Scientist: The site on this bacterial DUF5615 domain-containing protein mixes greasy side chains with charged and polar ones. How can a nanobody satisfy both kinds?

Target: MRILIDMNLSPRWVEFFQKNDIEAIHWMKVGRPNDADKVIFQFASANDYIVFTNDLDFGAILAATQAKSPSVFQLKSQDLLPDAIGEIVVRCLNQYKNYIEEGSLITFDINKIRVRILPLK

Starting nanobody: QVQLVESGGGLVQPGGSLRLSCVASGFTLSPDSHPSMGWFRQAPGKEREGLSRIIAAANDVTSYSDSVKGRFTISRDNAKNTVYLQMNSLKPEDTAVYYCARIVPGLRYGKEYFYWGQGTQVTVSS

This is the structural model for those sequences.
Amino acid sequence: MRILIDMNLSPRWVEFFQKNDIEAIHWMKVGRPNDADKVIFQFASANDYIVFTNDLDFGAILAATQAKSPSVFQLKSQDLLPDAIGEIVVRCLNQYKNYIEEGSLITFDINKIRVRILPLK
Amino acid sequence: QVQLVESGGGLVQPGGSLRLSCVASGFTLSPDSHPSMGWFRQAPGKEREGLSRIIAAANDVTSYSDSVKGRFTISRDNAKNTVYLQMNSLKPEDTAVYYCARIVPGLRYGKEYFYWGQGTQVTVSS
């Protein structure tokens, strides 16, 4: 399981995932800060990364392109730091691992988790 | 048609260095497509072992196996469409045929396809 962390999320997520035996890299270590979402998507799809983001535009891109990959883990939380939500996020990643491996949009809300199988309608 | 041609192998003494080259054709190492390339080796009677991987990007993403970390360095030259493996502090245990590969994801996560080069022999012996 390899996680690509969007520019909008804290680089602290890299260390947090690594402590939980999950490979992760932040987009700041890969590309440019102003890269279009399509560039991030291409990288993730080409190299089996899960996109970890709080940006709703990734869901729209998946729907518009009818893409089967990459899987997207989308945060819809008020607090986006690993100290606040990290443990629950890791449990969610492990619980839905099979969906992630088949291609899914996972929407994380502290009150509920939604899983949509790719491609989206 | 994807083709990979390795060169730079040979005989070297323990503690020595070699630089392997892998010239690619049929695709570009341009960071825009984020190609993934790797170096592997296979000693007689053993399975092929992954050594290092590079993903082309604005900032290349590299990784190494524990057996070569700190001794080997993967790099690329986009203009020459070439991937390199700099091998330092060579040991007799590094004797093998070395292969360059293009790594392409399959239809499912964790399933990868490989386009292999022909290989180049590296022999570490006094």

Colleague: We can compare swaps, though the interfaces are computer models and every effect on binding is predicted from them, not measured. Numbering runs sequentially along each chain rather than by an antibody scheme.

Scientist: Binder Ala58, in CDR2, rests against target Gly31 and shares a backbone hydrogen bond with target Val30. Would Ala58→Val disrupt binding?

Colleague: No, it is predicted to enhance binding. Valine gives up that bond but contacts target Gly31 and Arg32, probably because its branched side chain covers more of the loop. Elsewhere, binder Ser33 and His34 gain hydrogen bonds to target Gln42. This mutant becomes the running best.

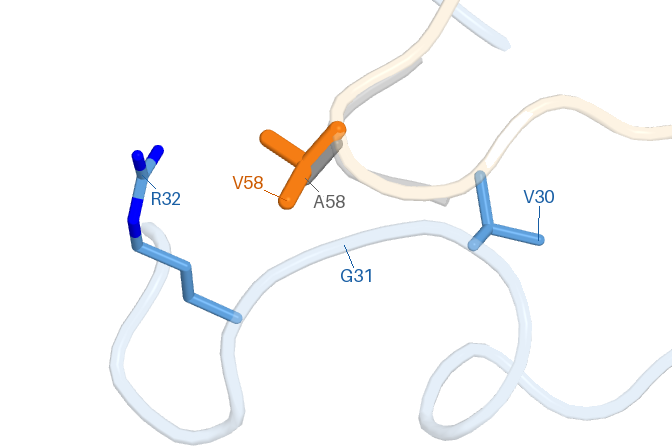
Ala58→Val beside target Val30, Gly31 and Arg32, with the old side chain gray, the new one orange and target residues blue. In every panel, a dashed line is a polar contact in that particular model; the text follows the consensus of the predictions, so the two can differ.

Scientist: Binder Arg108, in CDR3, lies against target Glu102 in a salt bridge. Does Arg108→Trp improve or worsen binding?

Colleague: It worsens predicted binding. Tryptophan finds no steady partner, and neighboring Tyr109 loses contacts with target Tyr49 and Ser71. This acidic spot seems to prefer a positive charge to a neutral ring.

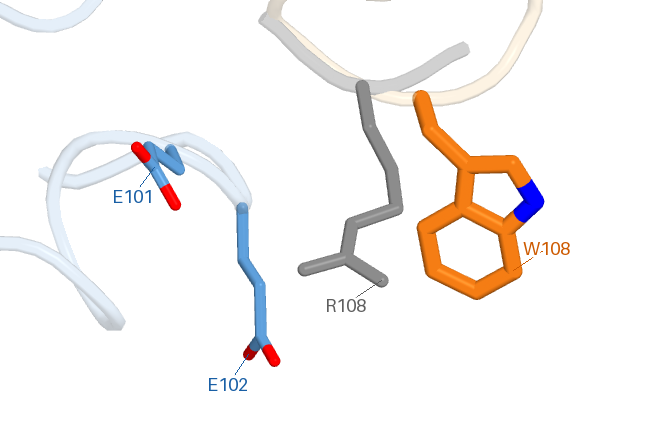
Arg108→Trp with target Glu101 and Glu102.

Scientist: Binder Lys111, in the same loop, has no lasting contact with the target. If I introduce Lys111→Ile, what happens?

Colleague: Predicted binding decreases. Isoleucine only grazes target Asp48, while binder Tyr109 loses its packing against target Ile50 and Ser71. The cost may be indirect, through the loop's shape.

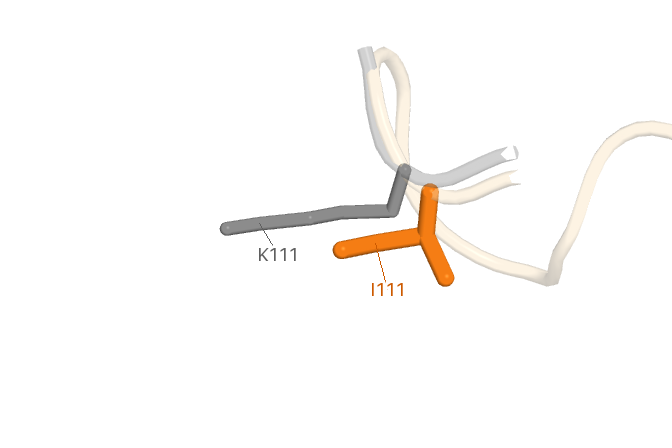
Lys111→Ile, with no target residue near enough to draw.

Scientist: The backbone of binder Gly110 hydrogen-bonds to target Asp48. How's binding affected by Gly110→Ala?

Colleague: Negatively, in the model. That bond disappears, as do binder Tyr109's contact with Asp48 and the bonds to target Gln42. Glycine allows backbone angles that alanine resists, and CDR3 may need them here.

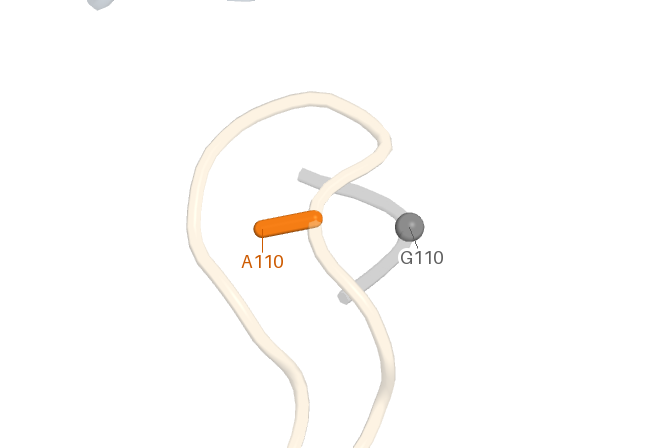
Gly110→Ala, with the old binder laid onto the new pose.

Scientist: Binder Ser33, in CDR1, bonds through its backbone to target Gln42. Would Ser33→Asn disrupt binding?

Colleague: No, predicted binding looks undisturbed, although binder Tyr109 sheds some contacts. Asparagine keeps the bond, presumably because a backbone interaction asks little of the side chain. The running best still carries only Ala58→Val.

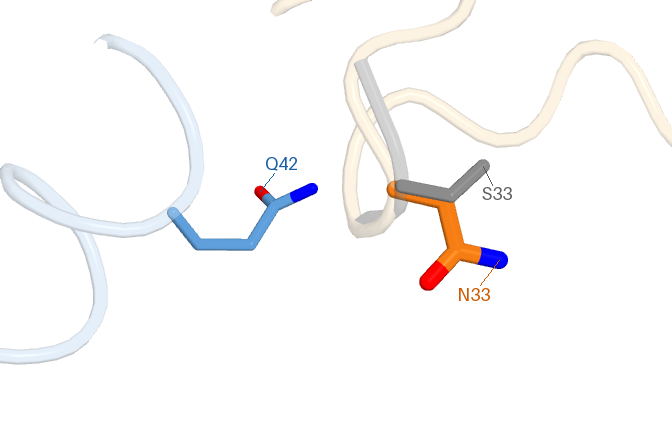
Ser33→Asn with target Gln42.

Scientist: Binder Arg53, in CDR2, sits near another positive charge, target Arg2. Can you tell me whether Arg53→Lys improves or worsens binding?

Colleague: The prediction is that it worsens it. Lysine leaves the like charges close, and the bonds to target Gln42 are lost. Arginine's broad, hydrogen-bonding tip may help organize the binder's loops.

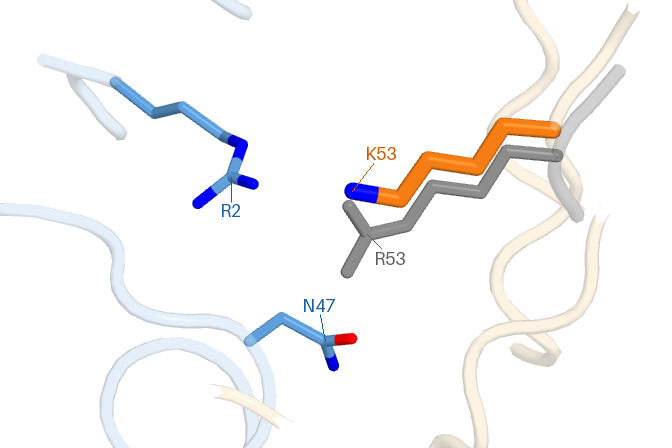
Arg53→Lys with target Arg2 and Asn47.

Scientist: Suppose I introduce Arg53→Pro, which leaves no charge at that position near target Arg2. What happens?

Colleague: Predicted binding drops sharply. No reliable bound arrangement emerges, so there are no contacts to interpret. Proline restricts the backbone and lacks an amide hydrogen, which could distort the base of CDR2.

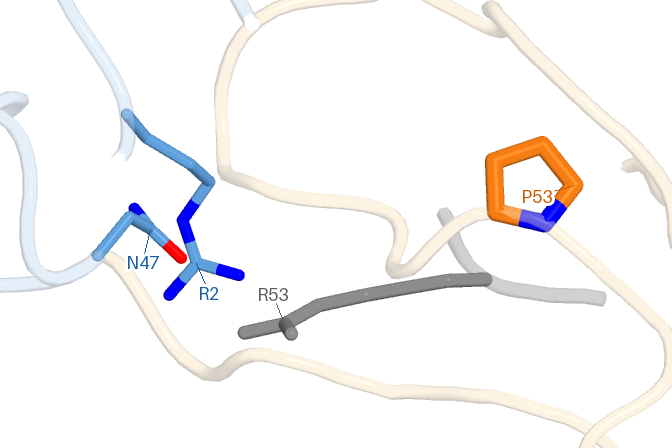
Arg53→Pro laid onto the earlier design's pose, with target Arg2 and Asn47.

Scientist: Binder Tyr109 nestles among target Asp48, Tyr49, Ile50, Ser71 and Glu101, hydrogen-bonding to the backbones of Tyr49, Ser71 and Glu101. How's binding affected by Tyr109→Asn?

Colleague: Very negatively, by prediction. Asparagine merely brushes target Glu101, and binder Arg108 stops packing against target Glu102. A short amide probably cannot fill the ring's space or reach as far as its hydroxyl.

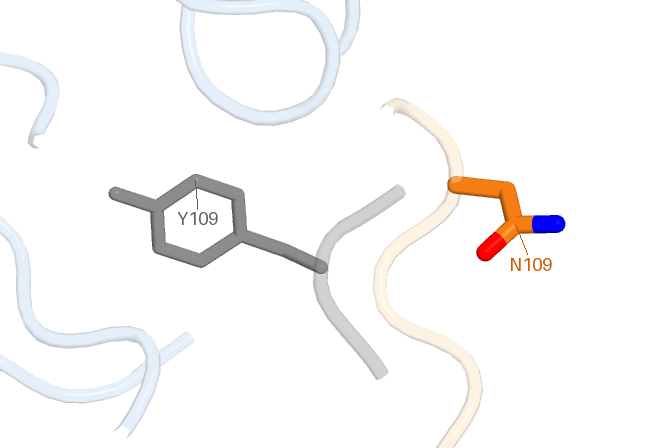
Tyr109→Asn, with the old binder laid onto the new pose.

Scientist: Binder Ser36, in CDR1, makes only glancing contact with target Asn47. Would Ser36→Pro disrupt binding?

Colleague: Yes, modelled binding is severely disrupted, and the nanobody cannot be placed with confidence. So faint a contact doesn't explain that. Proline may instead strain the backbone where CDR1 joins the framework.

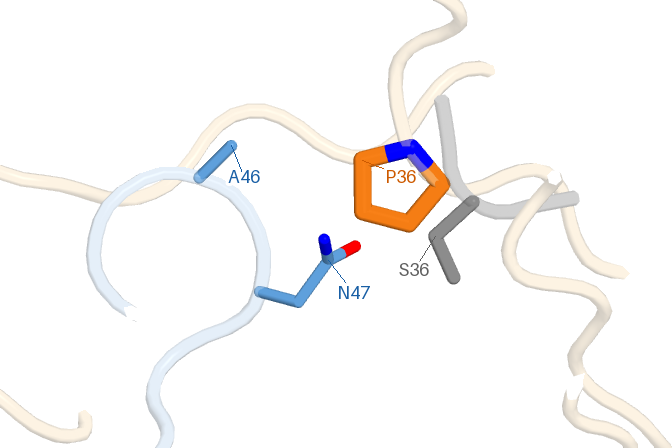
Ser36→Pro with target Ala46 and Asn47.

Scientist: Binder His34 leans on target Phe43 and hydrogen-bonds to target Gln42 and, through its own backbone, target Asn47. Does His34→Phe improve or worsen binding?

Colleague: It improves predicted binding. Phenylalanine keeps the backbone bond and settles against target Val39, Gln42 and Phe43. Covering this largely hydrophobic helix face apparently outweighs losing the hydrogen bonds from binder positions 33 and 34 to Gln42. Phe34 joins Val58 in the running best.

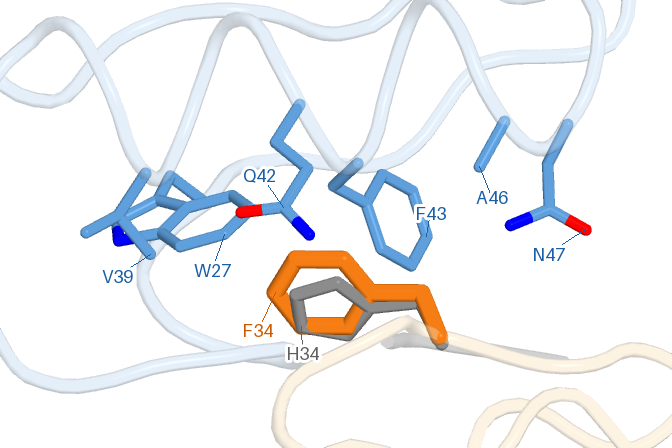
His34→Phe with target Trp27, Val39, Gln42, Phe43, Ala46 and Asn47.

Scientist: Binder Pro105, in CDR3, touches target Ala46. What happens if I introduce Pro105→Val?

Colleague: Binding is expected to increase. Valine contacts target Ala46, Asn47 and Asp48, suggesting a closer fit where the helix ends, even though binder Arg108 loses a salt bridge to target Glu101. The running best takes on Val105 too.

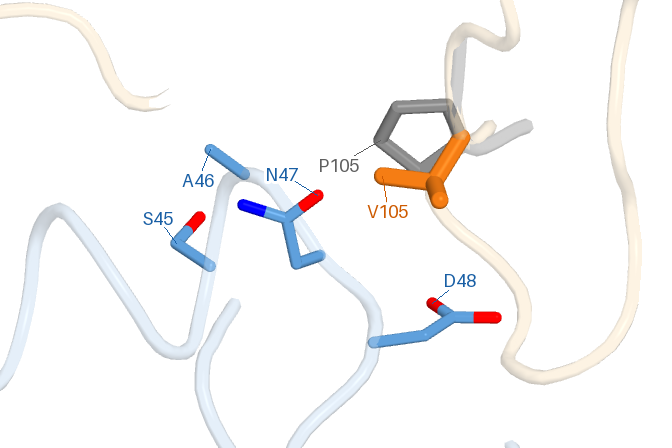
Pro105→Val with target Ser45, Ala46, Asn47 and Asp48.

Scientist: Binder Arg53 still sits near target Arg2. How's binding affected by Arg53→Trp?

Colleague: Negatively, and the predicted loss is large. Tryptophan makes no stable contact, and binder Tyr109 loses its packing against target Tyr49 and Ile50. With lysine and proline also faring worse, arginine may have a structural role that outweighs any repulsion, though the contacts don't reveal it.

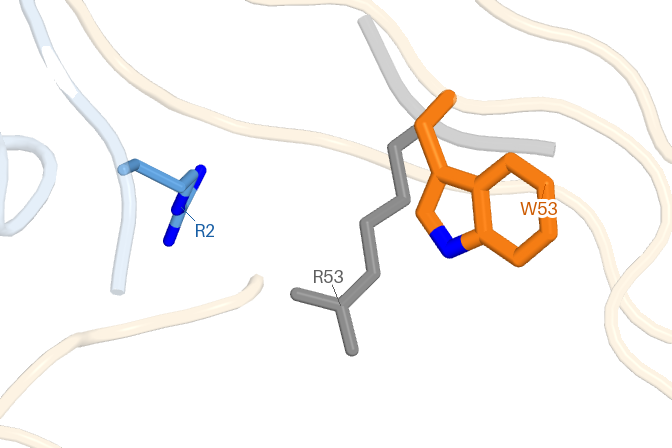
Arg53→Trp with target Arg2.

Scientist: Binder Tyr109 retains its network around target Tyr49, Ser71 and Glu101 in the running best. Would Tyr109→Thr disrupt binding?

Colleague: Yes, predicted binding is badly disrupted. Threonine holds on to nothing, and binder Gly110 loses its bond to target Asp48. As with asparagine, a small polar group seems no substitute for a hydroxyl carried on a ring.

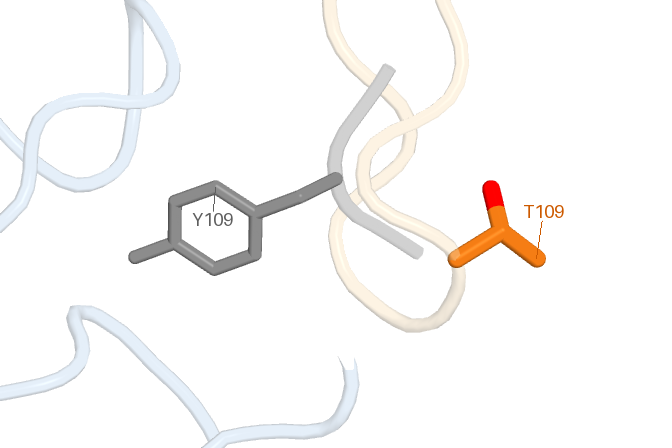
Tyr109→Thr, with the old binder laid onto the new pose.

Scientist: Binder Val105 lies against target Ala46, Asn47 and Asp48. Can you tell me whether Val105→Ile improves or worsens binding?

Colleague: It greatly worsens computed binding. Isoleucine touches the same residues, while binder Tyr109 loses contact with target Ile50. That hardly explains so large a drop, but the extra carbon may crowd a snug site and shift CDR3.

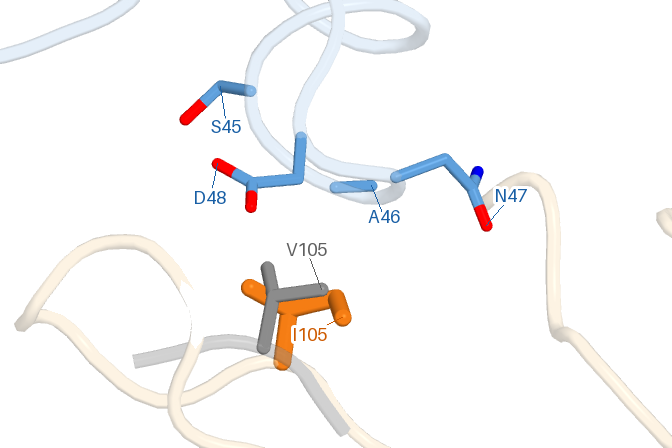
Val105→Ile with target Ser45, Ala46, Asn47 and Asp48.

Scientist: Binder Asn59, in CDR2, contacts target Lys29 and Val30, bonding backbone to backbone with the latter. If I introduce Asn59→Arg, what happens?

Colleague: Predicted binding stays about the same. Arginine keeps those contacts and adds a hydrogen bond to the backbone of target Gly31, perhaps offset by the cost of ordering a long side chain. This mutant isn't carried forward.

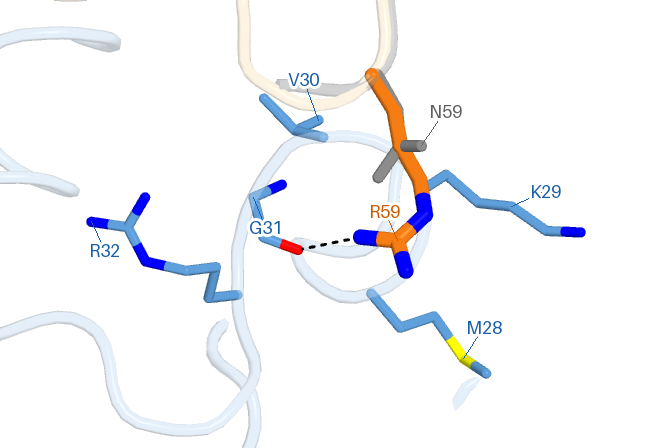
Asn59→Arg with target Met28, Lys29, Val30, Gly31 and Arg32.

Scientist: Which design comes out best overall?

Colleague: The mutant combining Ala58→Val, His34→Phe and Pro105→Val. It is predicted to bind far better than the starting nanobody, with a confidently modelled interface.

Its sequence: QVQLVESGGGLVQPGGSLRLSCVASGFTLSPDSFPSMGWFRQAPGKEREGLSRIIAAVNDVTSYSDSVKGRFTISRDNAKNTVYLQMNSLKPEDTAVYYCARIVVGLRYGKEYFYWGQGTQVTVSS

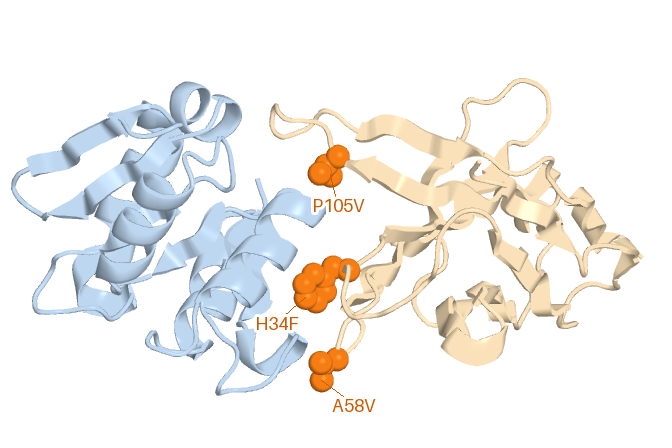
The whole final complex, with the target pale blue, the binder pale orange and side chains that differ from the start as orange spheres.

Scientist: So what does this target want from a binder?

Colleague: The predictions favor well-sized hydrophobic side chains: Phe34 on the target helix around Phe43, Val105 at that helix's end, and Val58 against target Gly31 and Arg32. Binder Ile55 and Val61 also contact Phe43, though neither is varied here. In CDR3, they favor Tyr109 as an aromatic, hydrogen-bonding anchor, flanked by positive Arg108 and flexible Gly110. Binder positions 33 and 59, which bond through their backbones, tolerate the polar swaps tried.

They disfavor small polar residues at binder position 109, isoleucine at 105 or 111, proline at 36, and replacing Arg53 merely because it sits near a like charge.